Engineer: The target is the tail fiber assembly protein from Proteus terrae: MIFFSKTENGFFDTDAHKYELPHDVVEIDETSYKNIISQHKNYGFLISSNDDGFPILIDTSIEQKKAENISFLSSELDRTEDAIKKLKRVIDRNIATEEERQHFDDLEVYSIELMRVRNQDGFPLKATFPNLPAWFK

The starting antibody Fv, numbered sequentially along each chain, is: VH: QVQLVQSGAEVKKPGSSVKVSCKVSGGTSSRLYINWVRQAPGQGLEWMGRINLTSGLKNYAQKFQGRVTITADESTSTAYMELSSLRSEDTAVYYCARNDNLDALDIWGQGTMVTVSS VL: DIQMTQSPSSLSASVGDRVTITCQASQDIFFLVNWYQHKPGKAPNLLISDASKLQTGVPSRFSGSGSGTHFTFTISSLQPEDIATYYCQHSFSLPPYTFGQGTKLEIK

Predicted starting complex, target first:
Amino acid sequence: MIFFSKTENGFFDTDAHKYELPHDVVEIDETSYKNIISQHKNYGFLISSNDDGFPILIDTSIEQKKAENISFLSSELDRTEDAIKKLKRVIDRNIATEEERQHFDDLEVYSIELMRVRNQDGFPLKATFPNLPAWFK
Amino acid sequence: QVQLVQSGAEVKKPGSSVKVSCKVSGGTSSRLYINWVRQAPGQGLEWMGRINLTSGLKNYAQKFQGRVTITADESTSTAYMELSSLRSEDTAVYYCARNDNLDALDIWGQGTMVTVSS
Amino acid sequence: DIQMTQSPSSLSASVGDRVTITCQASQDIFFLVNWYQHKPGKAPNLLISDASKLQTGVPSRFSGSGSGTHFTFTISSLQPEDIATYYCQHSFSLPPYTFGQGTKLEIK
């Protein structure tokens, strides 16, 4: 019998041996085993698990796109907040130039729009990012 | 780069035990197993057992069941193989090798010579 | 346990020869066979995984094929540095990972 363990992310065949199995194993049939192994080894799909602990195949290009969008959002939020903090010092001391005040206002809008990206339908696979202020490269 | 570094050569008397270490450097994951494989002079490769460094899940070859104990210390990323009741036939080079659960043994330690003689 | 039987046990060939080693599994193991090269004084070296996948850095003269119960390993043009013992190993069932008994390759 073939078993899959979510915690080990791997397969065990108890008919070949009598030994310790992970506590979270689920049984799968041999046809499913061979298909999953073939897709992983020959076509580069990632083996993962669903909430019930059964093995599933993930297209690695999908996971890469999700990771890219999450990383970009995090990076843009961080650098935008850092820039806002710097400009807020001159704004709070009432010594900001007109250009510095406009840049602060631009970044505040940009930051708000960035924070809303994670609420978009299909995020993180799909993401539409706000327009970057032209001066904030 | 991942490397497996084993403890040094040992000379043992019959009836004693030997414990060989295998330290993993360069990163690990919860899917990695450390396998123990030996080669006696003039003989082929012989798989002895394995352990998952994170979960402690282990499997032994039937031939060695009862004489081999494989353990791991996750905090030091080190696996150990202890072979008891040594006989002259246990003279061999002992290797550790890793696999990601489904994959071949792609990275091997340098080997540890264990000599059992009176 | 799944038994892996190699043939021949030893082989002598000349530089430039095509060398073929076979491995028979006691049950259907899909394509889940690996091939290792082992030279005296060195650790074993994975050459081919999953019947036919050549490992990075391994010369293209090495190849493998097969599925089910019958597998072959081929060196298309033998070189002096290919003197070694070669092992097949299955990865179909989790432990034990049984090795074939090995094929000792010598140069005439």

Analyst: The structures are computed rather than measured, so read every effect on binding as a prediction.

Engineer: Can you tell me whether heavy-chain Ser55Trp/light-chain Leu94Asp damages the interface?

Analyst: Yes, predicted binding suffers greatly. In the starting design, our baseline, heavy-chain Ser55 hydrogen-bonds to target Glu8, and light-chain Leu94 rests against target Phe11 and Phe12. The variant cannot be placed reliably. A charge beside those rings may be costly, as may the bulky tryptophan, but their effects cannot be separated.

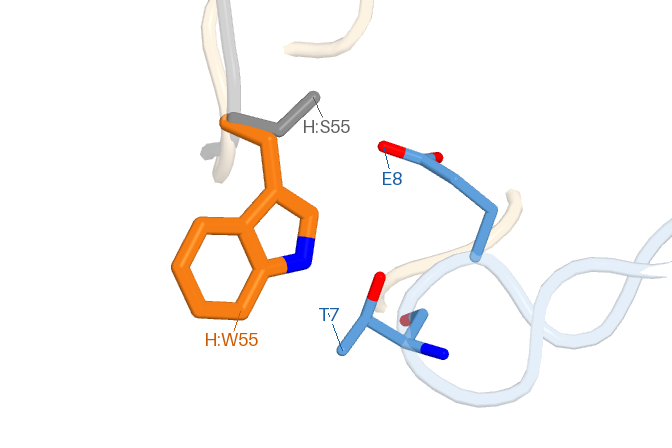
Heavy-chain Ser55Trp overlaid on the baseline pose, with the old side chain gray, the new one orange, and target Thr7 and Glu8 blue. In every panel, a dashed line is a polar contact in that particular model; the discussion ignores those that don't recur across predictions.

Engineer: True or false: the heavy-chain Asn101Gly variant binds less tightly than the baseline.

Analyst: True, it is predicted to bind far less tightly. This CDR-H3 asparagine only grazes target residues Glu8 through Phe11, so its contacts don't explain the loss. The variant has no dependable pose, perhaps because glycine loosens the loop.

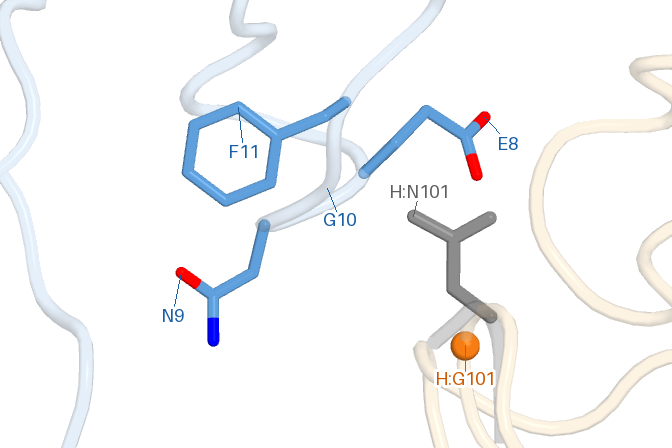
Heavy-chain Asn101Gly overlaid on the baseline pose, beside target Glu8 through Phe11.

Engineer: After light-chain Leu94Ile, does the antibody bind more or less avidly?

Analyst: Apparently neither; predicted binding looks unchanged, and leucine stays. Both residues touch target Phe12 from CDR-L3. Isoleucine trades packing against target Phe11 for a backbone hydrogen bond to it and reaches target Gly10, while heavy-chain Leu57 loses target Pro22. Either hydrophobic shape seems acceptable.

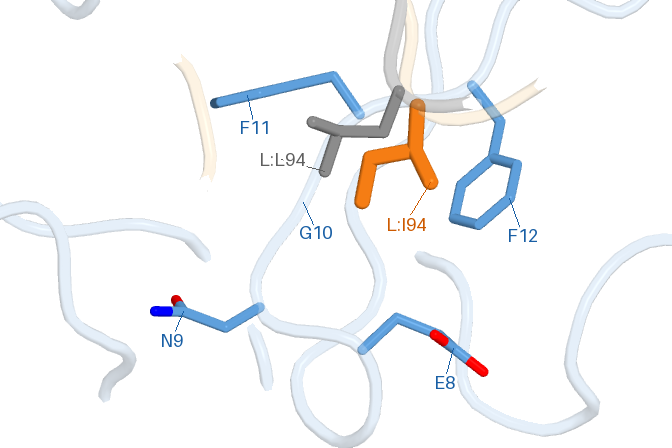
Light-chain Leu94Ile in the variant's pose, with target Gly10, Phe11 and Phe12.

Engineer: For light-chain Asp28Asn, which way does binding move, if at all?

Analyst: Steeply downward, in the prediction. Asp28 in CDR-L1 forms a salt bridge with target Lys34, and the variant has no trustworthy placement. Asparagine is nearly the same size but neutral, which suggests that the charge matters.

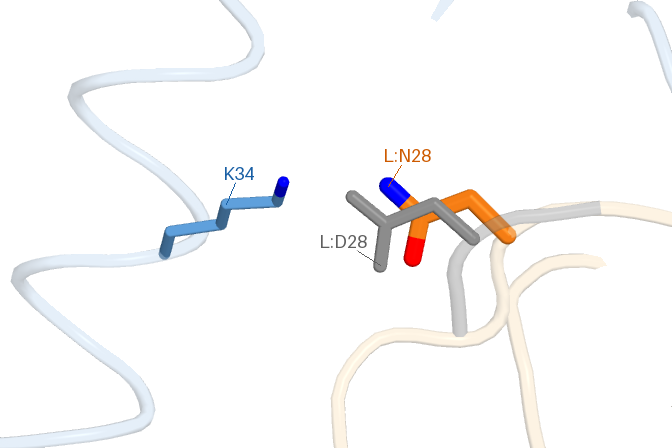
Light-chain Asp28Asn overlaid on the baseline pose, beside target Lys34.

Engineer: What would you anticipate from heavy-chain Tyr33Met/light-chain Leu32Gly?

Analyst: A decline in predicted binding, with the pose left uncertain. Heavy-chain Tyr33 hydrogen-bonds to target Glu8, and light-chain Leu32 lies against target Ile37 and Lys41. Methionine lacks the hydroxyl and glycine has no side chain to pack, so either could be responsible.

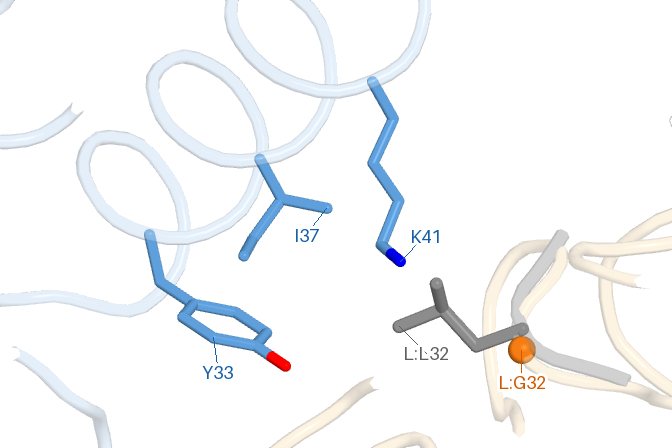
Light-chain Leu32Gly overlaid on the baseline pose, with target Tyr33, Ile37 and Lys41.

Engineer: Briefly: heavy-chain Leu102Lys and binding?

Analyst: It is predicted to impair it. This CDR-H3 leucine nestles against target Phe11 and Ile37 and has a backbone hydrogen bond with target Lys41. No convincing pose emerges for the variant, plausibly because it puts a positive charge on a hydrophobic patch beside another lysine.

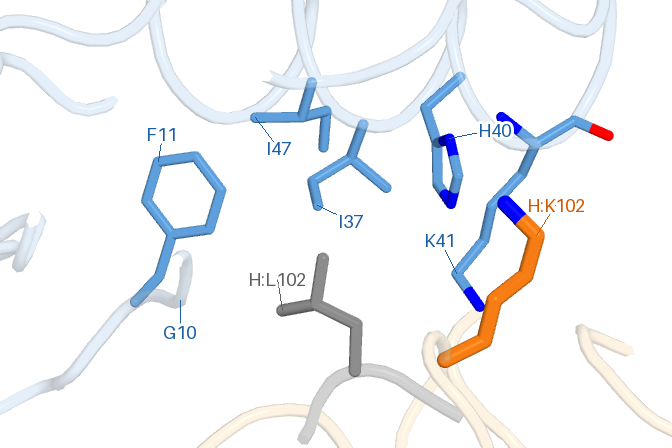
Heavy-chain Leu102Lys overlaid on the baseline pose, with target Phe11, Ile37 and Lys41.

Engineer: Does light-chain Ser93Val damage the interface?

Analyst: No, it is predicted to benefit binding, and it joins the baseline. The CDR-L3 serine merely brushes target Asp13. Valine fits against target Ile2, Phe12, Asp13 and Tyr33, with a backbone hydrogen bond to that tyrosine. Its branched, nonpolar side chain probably fills a largely hydrophobic space that serine leaves open.

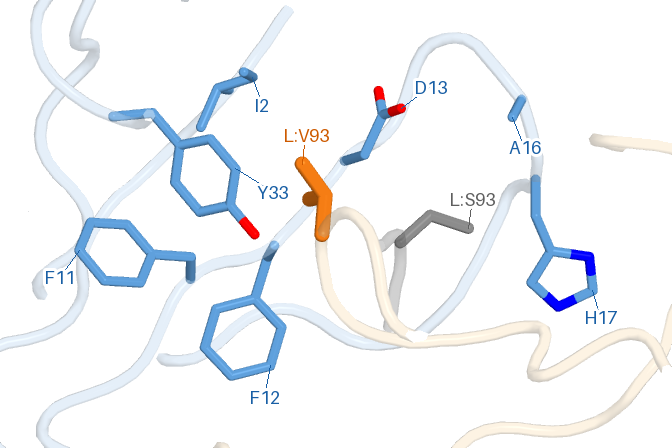
Light-chain Ser93Val among target Ile2, Phe12, Asp13 and Tyr33.

Engineer: True or false: the light-chain Lys53Leu variant binds less tightly than this baseline.

Analyst: True, much less tightly, as modelled. The CDR-L2 lysine hydrogen-bonds to the backbone of target Lys41, whereas leucine only leans on that residue. Heavy-chain Leu102 also loses its contact with target Phe11 and its bond to Lys41. New packing at target Ile37 and His40 apparently cannot make up for this.

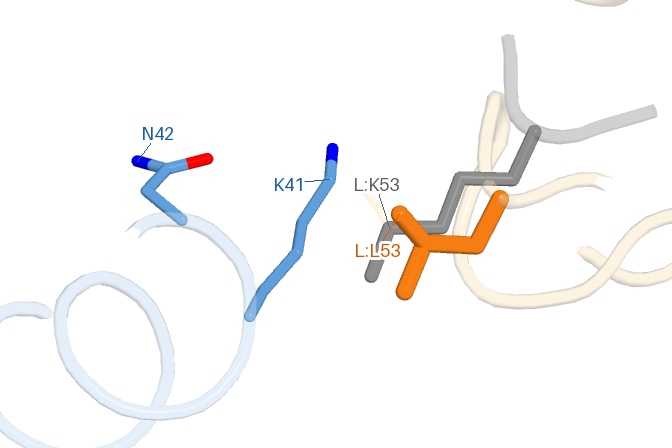
Light-chain Lys53Leu beside target Lys41 and Asn42.

Engineer: After light-chain Asp28Tyr, is binding more or less avid?

Analyst: Less avid, the prediction suggests. Aspartate pairs with target Lys34, despite the like charge of target Glu30 nearby. The variant adopts a different pose, with tyrosine against target Glu99, His103 and Trp135. As with asparagine, removing the charge seems to unsettle the original arrangement.

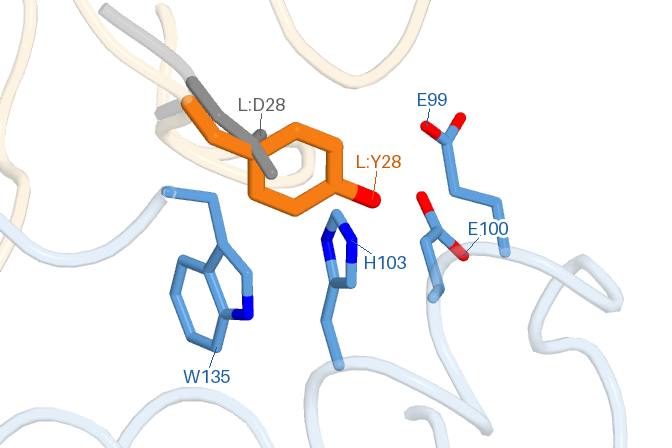
Light-chain Asp28Tyr in the variant's pose, with target Glu99, His103 and Trp135.

Engineer: For heavy-chain Leu57Phe/light-chain Phe92Tyr, indicate the direction of any change.

Analyst: Upward: predicted binding improves, and both enter the baseline. In CDR-H2, phenylalanine keeps leucine's contacts with target Glu8, Phe12, Glu20 and Pro22 and adds Leu21. In CDR-L3, tyrosine stays against target Tyr33 and gains a hydrogen bond to target Glu30. Heavy-chain Asn59 loses target Tyr19. The larger side chain, the new hydroxyl or both could supply the gain.

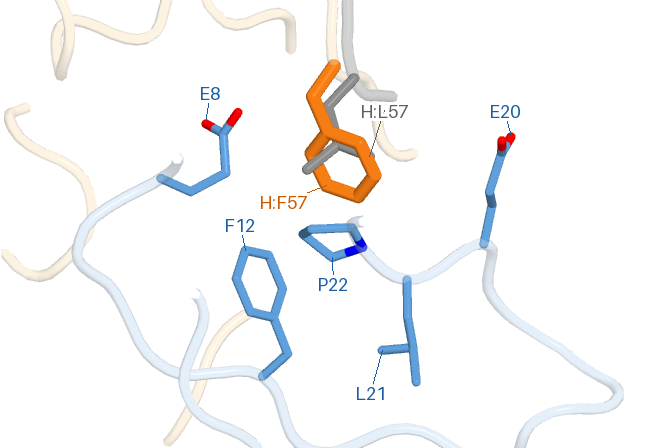
Heavy-chain Leu57Phe with target Glu8, Phe12, Glu20, Leu21 and Pro22.

Engineer: If you tried light-chain Phe30Trp, what would you expect?

Analyst: A decline in computed binding. Tryptophan keeps this CDR-L1 position's contacts with target Lys34 and Ser38 and adds Ile37. However, light-chain Asp28 loses its salt bridge, and light-chain Phe31 and Leu32 lose some packing. The larger ring may disturb its neighbours, outweighing gains at target His17 and Tyr19.

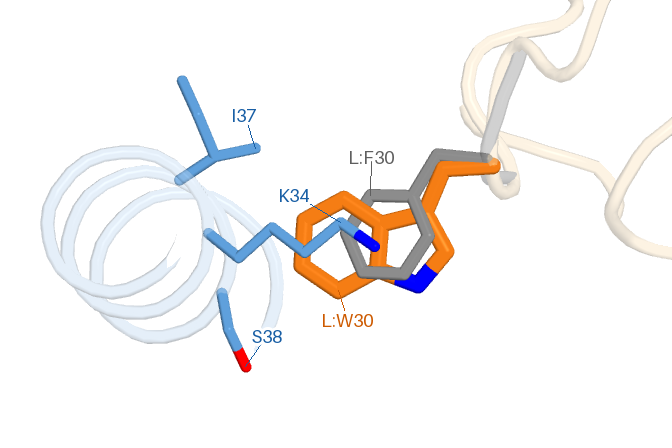
Light-chain Phe30Trp in the variant's pose, with target Lys34, Ile37 and Ser38.

Engineer: Briefly: heavy-chain Ser55Arg and binding?

Analyst: Essentially no predicted effect, so serine stays. Arginine exchanges the hydrogen bond to target Glu8 for one to the backbone of target Thr7. Heavy-chain Asn52 also lets go of Glu8, while light-chain Asp1 gains bonds to target Ala16 and His17. The changes may roughly cancel.

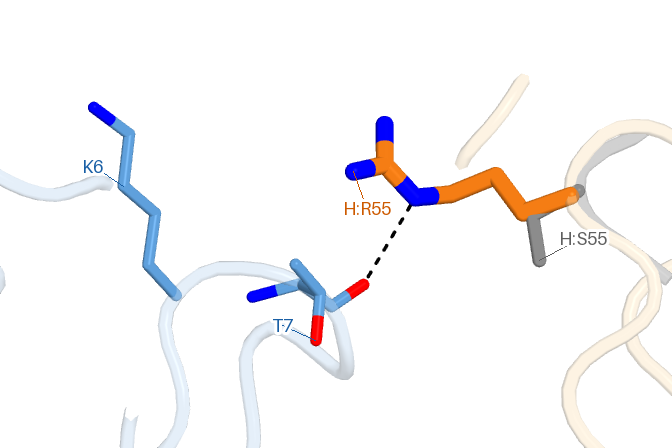
Heavy-chain Ser55Arg in the variant's pose, with target Lys6 and Thr7.

Engineer: Can you tell me whether light-chain Asp50Phe damages the interface?

Analyst: Yes, binding is expected to suffer. This CDR-L2 aspartate forms a salt bridge with target Lys41. Phenylalanine touches target His40 and Lys41 and makes a backbone hydrogen bond, but the pose shifts, and heavy-chain Leu102 and Asp103 lose their hydrogen bond and salt bridge to Lys41. Packing seems a poor substitute for pairing that charge.

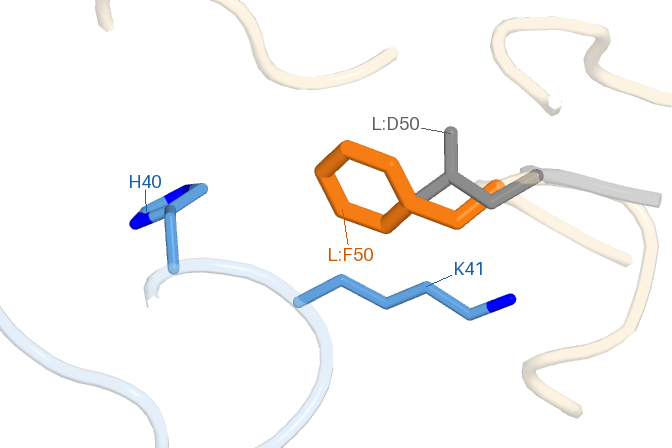
Light-chain Asp50Phe beside target His40 and Lys41.

Engineer: True or false: the light-chain Pro95Ser variant binds less tightly than the baseline.

Analyst: False; it is predicted to bind more tightly and becomes the baseline. Proline hardly reaches target Tyr19, whereas serine makes a backbone hydrogen bond with it. Light-chain Asp1 and Ile2 also engage target His17 and Ala16, respectively. Replacing the rigid proline may let CDR-L3 settle better. In exchange, heavy-chain Phe57 loses target Glu20 and Leu21, and target Glu30 loses its bond to light-chain Tyr92 and again lies near light-chain Asp28.

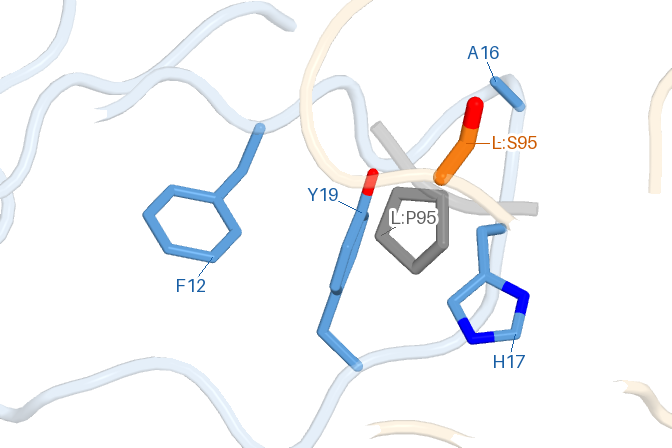
Light-chain Pro95Ser with target Phe12, Ala16, His17 and Tyr19.

Engineer: After heavy-chain Leu102Phe, does the antibody bind more or less avidly?

Analyst: Apparently neither; modelled binding is about equal, so leucine remains. Phenylalanine preserves the contacts with target Phe11 and Lys41 and adds Gly10 and Ile37, while light-chain Ser95 loses its bond to target Tyr19. Given the lysine result, hydrophobic character seems more important here than exact shape.

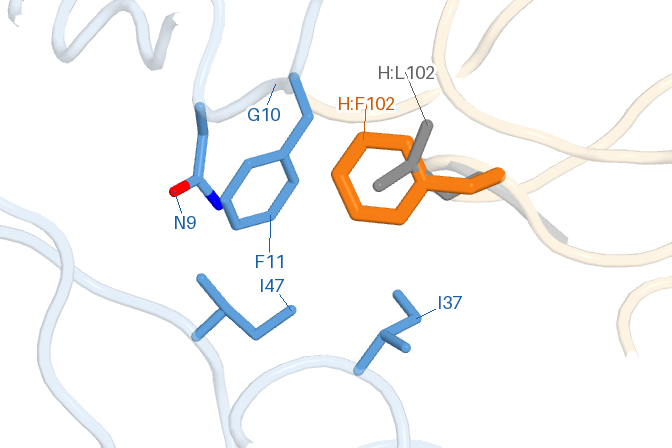
Heavy-chain Leu102Phe with target Gly10, Phe11 and Ile37.

Engineer: For heavy-chain Arg31Phe/light-chain Tyr92Arg, what is the direction of any change?

Analyst: Downward: predicted binding deteriorates. Heavy-chain Arg31 only skims target Asn9 and Leu46, and phenylalanine finds no lasting contact. Light-chain Tyr92 now hydrogen-bonds to target Asp13 and lies against it, Ala16 and Tyr33. Arginine gives up that packing for a salt bridge to target Asp13 and a backbone bond to target Tyr33. Losing the ring may matter, but neither mutation is seen alone.

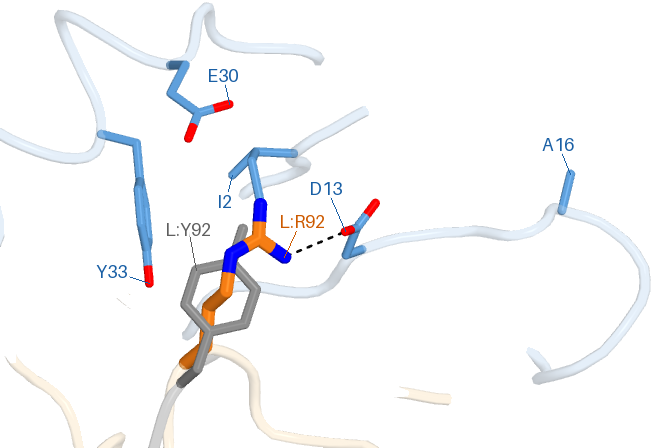
Light-chain Tyr92Arg with target Asp13, Ala16 and Tyr33.

Engineer: Which design comes out best overall?

Analyst: The one carrying heavy-chain Leu57Phe and light-chain Phe92Tyr/Ser93Val/Pro95Ser. It is predicted to bind far better than the start, with a confidently modelled interface. Its sequence is: VH: QVQLVQSGAEVKKPGSSVKVSCKVSGGTSSRLYINWVRQAPGQGLEWMGRINLTSGFKNYAQKFQGRVTITADESTSTAYMELSSLRSEDTAVYYCARNDNLDALDIWGQGTMVTVSS VL: DIQMTQSPSSLSASVGDRVTITCQASQDIFFLVNWYQHKPGKAPNLLISDASKLQTGVPSRFSGSGSGTHFTFTISSLQPEDIATYYCQHSYVLSPYTFGQGTKLEIK

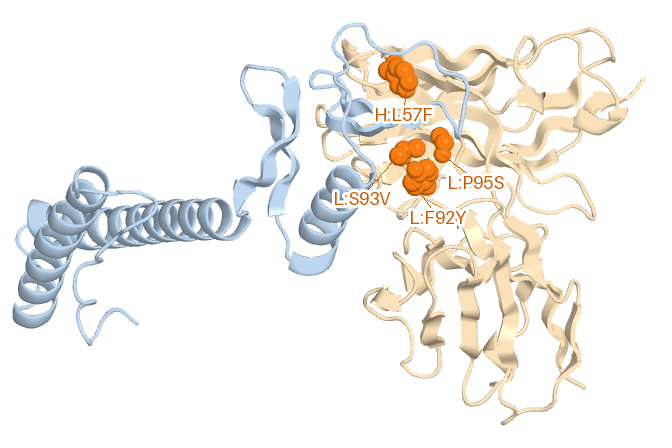
The final complex, with the target pale blue, the binder pale orange and the side chains that differ from the start as orange spheres.

Engineer: What does this target want from a binder?

Analyst: The predictions favor acidic partners for its helical lysines: light-chain Asp28 for target Lys34, and light-chain Asp50 with heavy-chain Asp103 for target Lys41. They also favor a hydrogen-bond donor, light-chain Lys53, at the Lys41 backbone, with light-chain Phe30, Phe31 and Leu32 lining the helix.

Around target Phe11, Phe12 and Tyr33, they favor hydrophobic side chains: valine at light-chain 93, leucine or isoleucine at light-chain 94, and leucine or phenylalanine at heavy-chain 102. Heavy-chain Phe57 and light-chain Tyr92 are supported as a pair, and serine is preferred to proline at light-chain 95, beside target Tyr19. Heavy-chain Tyr33, Asn52 and Ser55 offer hydrogen bonds to target Glu8, though position 55 tolerates arginine.

They argue against removing the charge at light-chain 28 or 50, putting leucine at light-chain 53, adding charge to the hydrophobic patch, placing glycine at heavy-chain 101, or enlarging light-chain 30 to tryptophan. Extra packing is not predicted to pay when it costs a salt bridge to either target lysine.